# Substitutions in a nanobody against a bacterial ferredoxin

Target, bacterial ferredoxin: MPHQQYQTSIDAAIHCAYECEHCADQCLGSMPECARLCRDCAQICWAIASFMSRGSRFIPNVVRACIDICEACAAECEQHDSPHCQNCAKACRQAVEEYRKIADIAAARA

Starting nanobody, numbered sequentially rather than by an antibody scheme: QVQLQESGGGLVQPGGSLRLSCAASGSVGSLNAMGWYRQAPGKQRELVAAILEFWIKSYADSVKGRFTISRDNAKNTVYLQMNSLKPEDTAVYYCTAVSLSGRRFYWGQGTQVTVSS

All structures and binding effects described here were predicted by a model, not measured in a laboratory.

Design 1. G35->R, in the nanobody's CDR1, was predicted to bind far more weakly than the starting design. The glycine backbone had formed a hydrogen bond to target Y18, whereas the arginine variant could not be placed reliably on the target. A long, charged side chain probably had no room so close to the tyrosine. The starting sequence remained the working design.

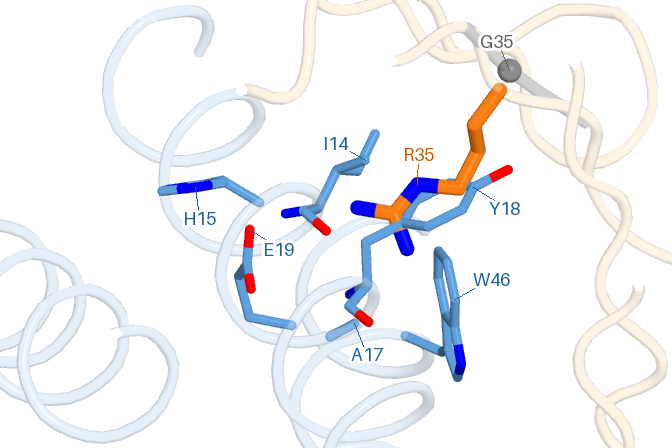
G35->R is overlaid on the earlier pose near target H15, Y18 and W46, with the old residue gray, the new one orange and target residues blue. These views use one predicted model apiece and draw its polar contacts as dashes; a bond that most other predictions lack is treated as absent in the text.

Design 2. With S58->W in CDR2, predicted affinity fell. Serine had hydrogen-bonded to target D11 and touched I14. Tryptophan bonded to the D11 backbone and also reached target H15, but binder L47 lost its contact with H15, and binder K57 its backbone bond to target Q7. The large ring may have unsettled its neighbours where a small hydroxyl fitted easily, and serine stayed.

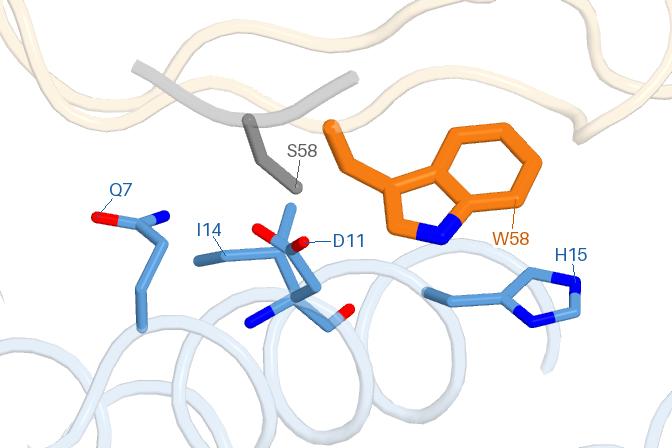
S58->W is shown with target Q7, D11, I14 and H15.

Design 3. A50->I, also in CDR2, ranked worse than the working design. Alanine had rested against target Y18, and isoleucine added a contact with target I14. However, binder I56 came away from target S53, and the bond from binder K57 to target Q7 disappeared. The extra bulk may have displaced the rest of the loop.

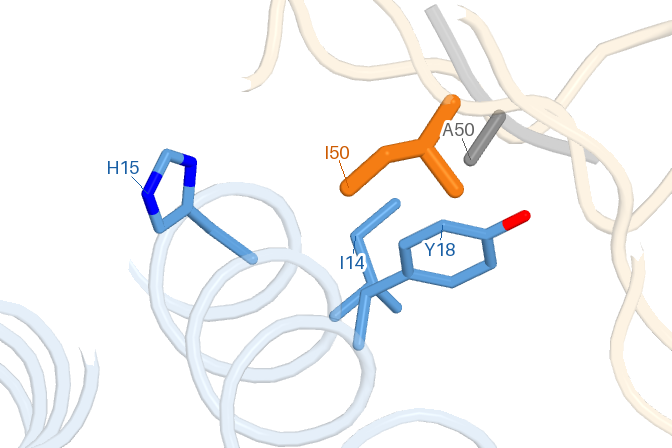
A50->I is shown with target I14, H15 and Y18.

Design 4. A50->L was predicted to bind more weakly. Like isoleucine, leucine touched both I14 and Y18 of the target, while binder K57 and R103 lost their backbone bonds to target Q7 and R39, respectively. Moving the side chain's branch point did not help, which suggested that size was the difficulty.

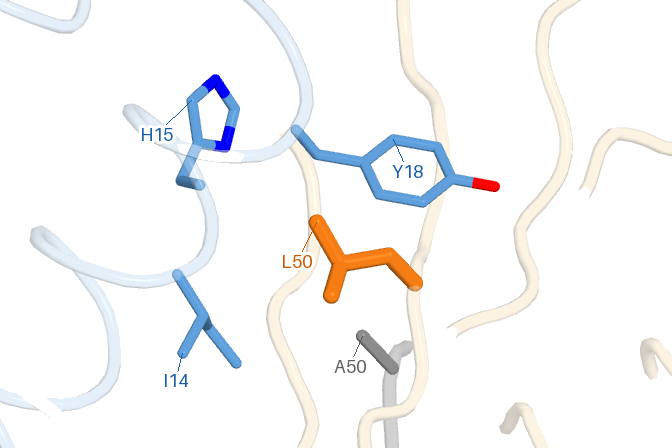
A50->L appears beside target I14, H15 and Y18.

Design 5. Predicted affinity fell sharply with A50->M. Methionine also reached target I14 and Y18, and binder L100 gained a contact with target W46, while binder R103 lost its backbone bond to target R39. These changes did not explain so large a fall, but even a flexible chain seemed too big here. The working design kept alanine.

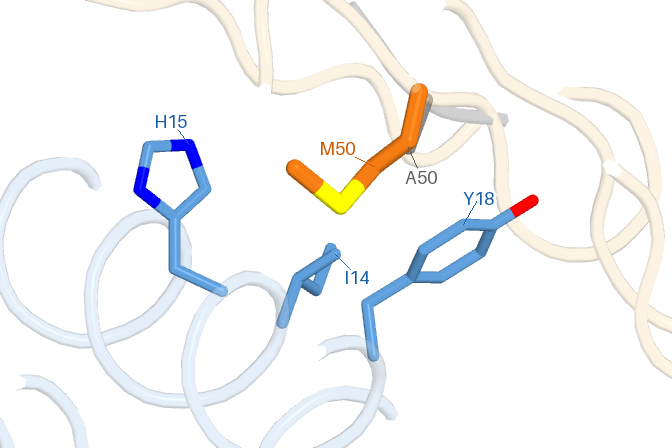
A50->M is drawn with target I14, H15 and Y18.

Design 6. V98->I, in CDR3, was predicted to bind more tightly. Both side chains lay against target Y18, E21 and W46, and the only change elsewhere was the loss of the backbone bond from binder R103 to target R39. The extra carbon may have filled the space more snugly, although no new partner accounted for the gain. This became the working design.

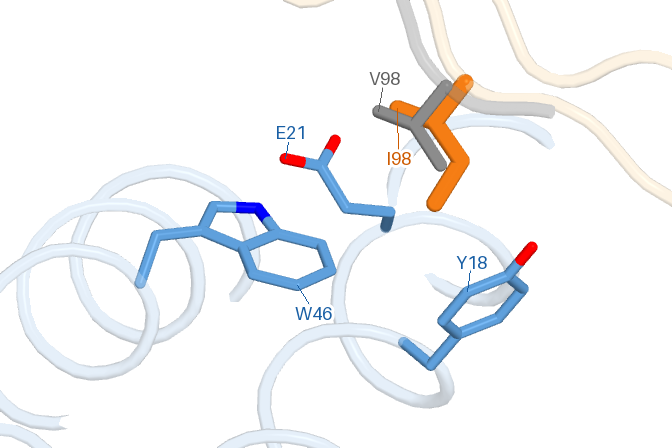
V98->I is shown among target Y18, E21 and W46.

Design 7. F54->L, in CDR2, left predicted affinity about the same. Neither residue made a consistent contact with the target, so the exchange of one hydrophobic side chain for another probably mattered little to the interface. It was not carried forward.

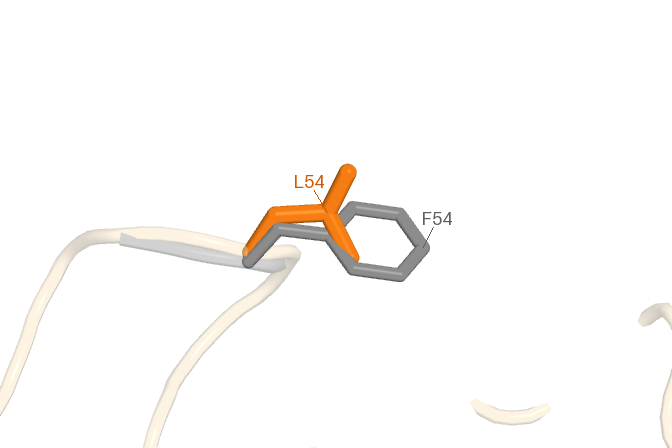
F54->L is shown with no target residue near enough to draw.

Design 8. The CDR2 substitution I56->T ranked far worse. Isoleucine had touched target S53, whereas threonine touched target I14 instead. Threonine offered less hydrocarbon surface and may have put a hydroxyl in largely nonpolar surroundings, where shedding water is costly. The working design was unchanged.

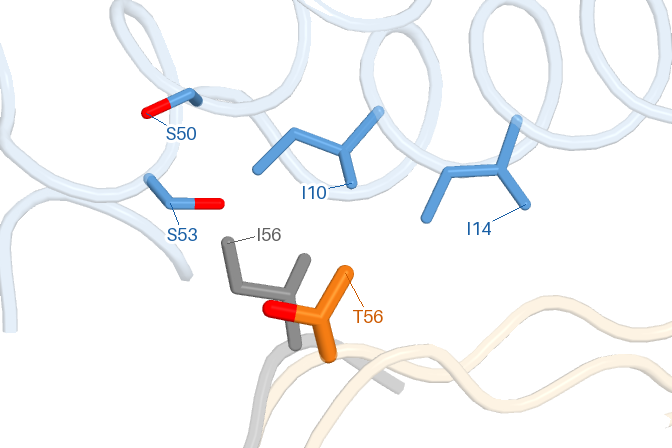
I56->T appears with target I10, I14, S50 and S53.

Design 9. With I56->L, predicted affinity rose. Leucine preserved the contact with target S53 and added I10, I14 and A49. Because leucine and isoleucine are the same size, shape was the likely cause: branching farther from the backbone seemed to let leucine settle into this hydrophobic patch. L56 joined I98 in the working design.

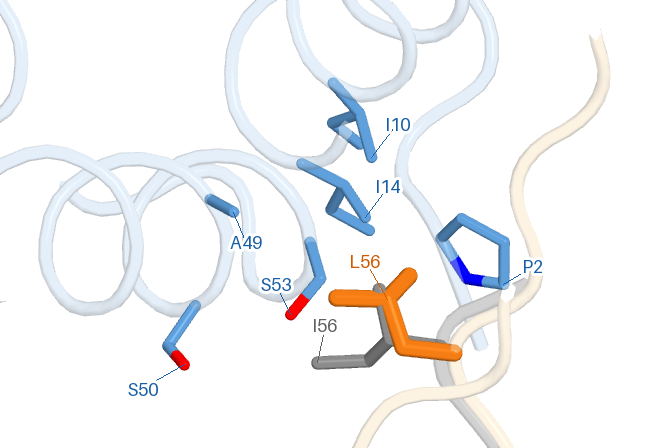
I56->L is drawn among target I10, I14, A49 and S53.

Design 10. R103->L, in CDR3, was predicted to bind worse. By this stage the arginine no longer showed its initial salt bridge to target E21, and it lay against target R39, bringing two positive charges together. Leucine removed that pairing and kept the contact, so the contacts did not explain the loss. Arginine may simply have suited this polar region better, and it was retained.

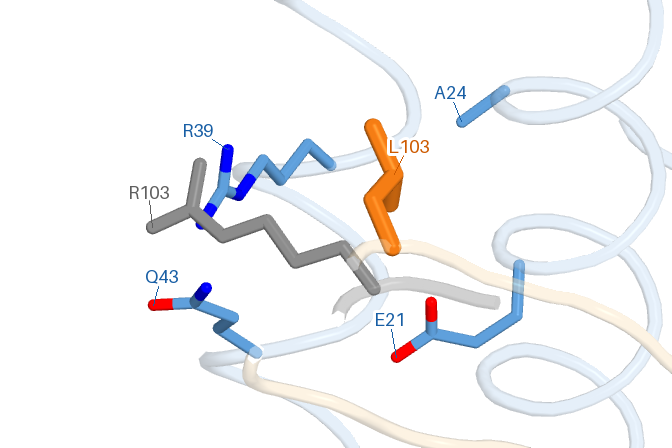
R103->L is shown with target E21, A24, R39 and Q43.

Design 11. Predicted affinity fell steeply with L56->S. Leucine had spanned target I10, I14, A49 and S53, but with serine the model found no dependable binding arrangement. Together with the threonine result, this suggested that a small polar side chain could not cover the patch. Leucine stayed.

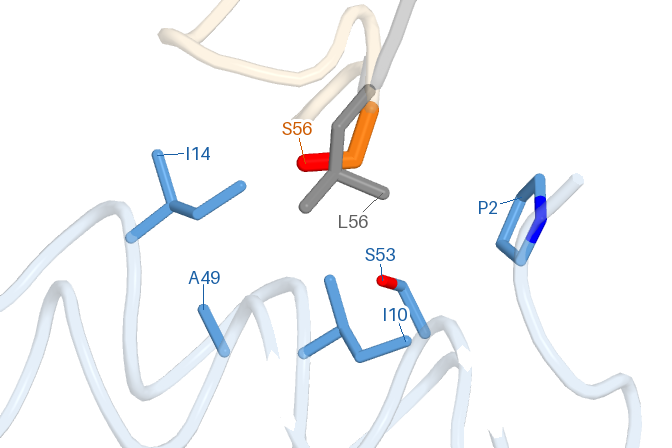
L56->S is overlaid on the earlier pose near target I10, I14, A49 and S53.

Design 12. A97->D, in CDR3, ranked far worse. Alanine had only grazed target Y18, yet the aspartate variant had no well-defined placement on the target. Losing so slight a contact was an unlikely explanation. A charge at this position may instead have disturbed the base of the loop, between binder T96 and I98, which both met Y18.

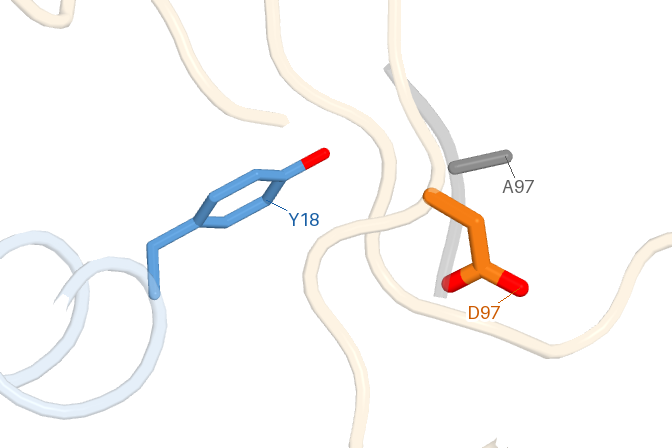
A97->D is superimposed on the earlier pose beside target Y18.

Design 13. A50->W was predicted to bind much more weakly. Where alanine had touched only target Y18, tryptophan also touched I14 and H15. Meanwhile, binder L56, S58 and T96 lost packing against target A49, I14 and Y18, respectively. The ring probably wedged the surfaces apart, consistent with every other enlargement tried here, and alanine remained.

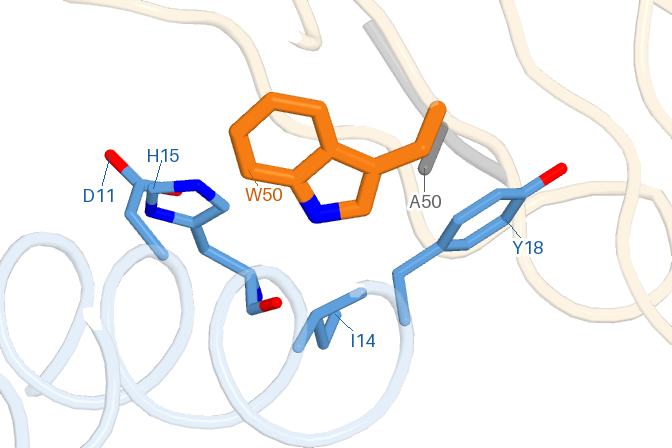
A50->W appears with target D11, I14, H15 and Y18.

Design 14. L52->N, in CDR2, was predicted to bind better. Asparagine lay against target W46 as leucine had, so the differences appeared elsewhere. Binder Y59 gained a backbone hydrogen bond to target D11, and binder A33 and S58 gained contacts with target Y18 and H15, respectively. Binder T96 lost packing against Y18, as did binder I98 against W46. The smaller, polar residue may have let CDR2 seat more favorably. N52 entered the working design.

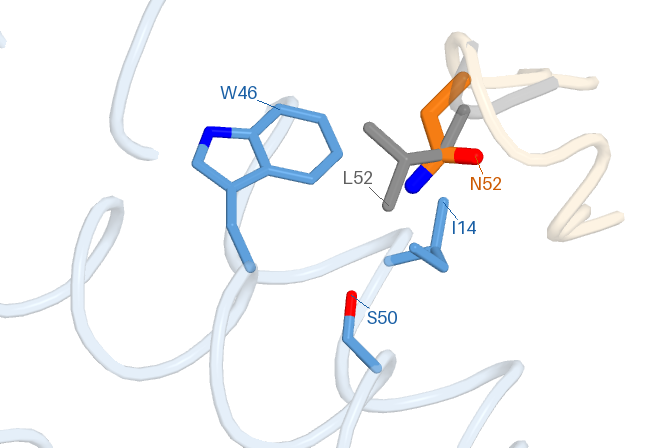
L52->N is shown with target I14, W46 and S50.

Design 15. The reversal I98->V ranked about level with the working design. Both residues touched target Y18 and E21, and binder T96 regained its packing against Y18. With N52 present, neither side chain at position 98 reached target W46, which may explain why isoleucine's earlier advantage had faded. I98 was kept.

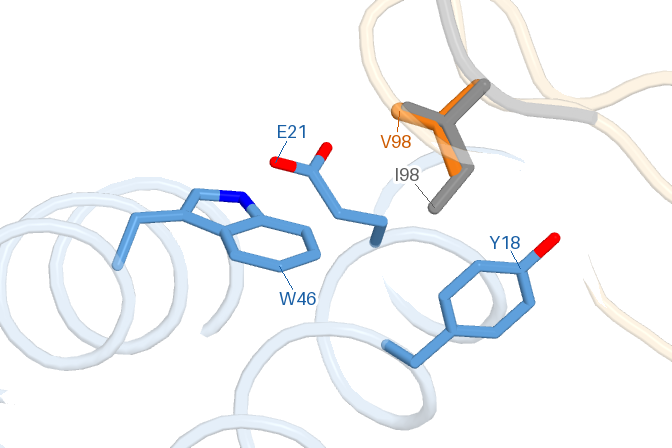
I98->V is drawn beside target Y18, E21 and W46.

Design 16. With G35->F in CDR1, predicted affinity fell greatly. Phenylalanine touched target Y18 and W46, but the backbone hydrogen bond to Y18 was gone. Binder A33 and A50 also lost contact with that tyrosine, and binder S58 lost its bond to the backbone of target D11. Like arginine, the ring probably occupied space that Y18 needed, so glycine stayed.

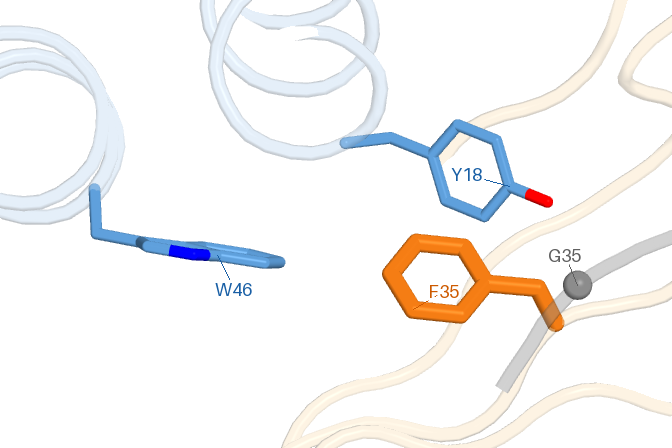
G35->F appears beside target Y18 and W46.

The best design overall was design 14, which combined L52->N, I56->L and V98->I. It ranked far better than the starting nanobody, and its interface was modelled with confidence.

Final sequence: QVQLQESGGGLVQPGGSLRLSCAASGSVGSLNAMGWYRQAPGKQRELVAAINEFWLKSYADSVKGRFTISRDNAKNTVYLQMNSLKPEDTAVYYCTAISLSGRRFYWGQGTQVTVSS

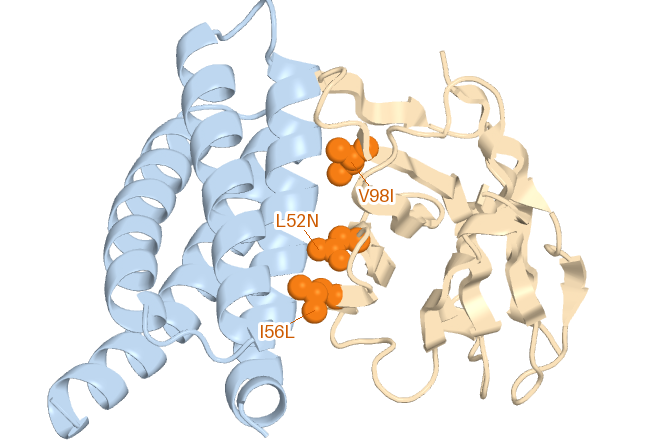
The whole final complex is shown with the target pale blue, the binder pale orange and the side chains that differ from the start as orange spheres.

Against this target, the predictions favored a binder that surrounded Y18 while leaving it room. Binder A33, Y37, L47, A50, I98 and F105 enclosed the tyrosine, and G35 and T96 hydrogen-bonded to it. Glycine at 35 and alanine at 50 outranked every larger replacement tried. Binder Y37 also bonded to target E19, and the aromatic F105 and W107 met target H22, although these positions were never varied.

Beyond the tyrosine, the predictions favored leucine at binder position 56 for the hydrophobic patch of target I10, I14 and A49, and a small hydrogen-bonding serine at 58 for target D11. They preferred asparagine to leucine at 52, beside target W46, and arginine to leucine at 103. Once N52 was present, either isoleucine or valine served at 98. The changes to avoid were added bulk at 35, 50 or 58, small polar residues at 56, and aspartate at 97. An enlarged side chain often touched more of the target while its neighbours lost contacts and predicted affinity fell.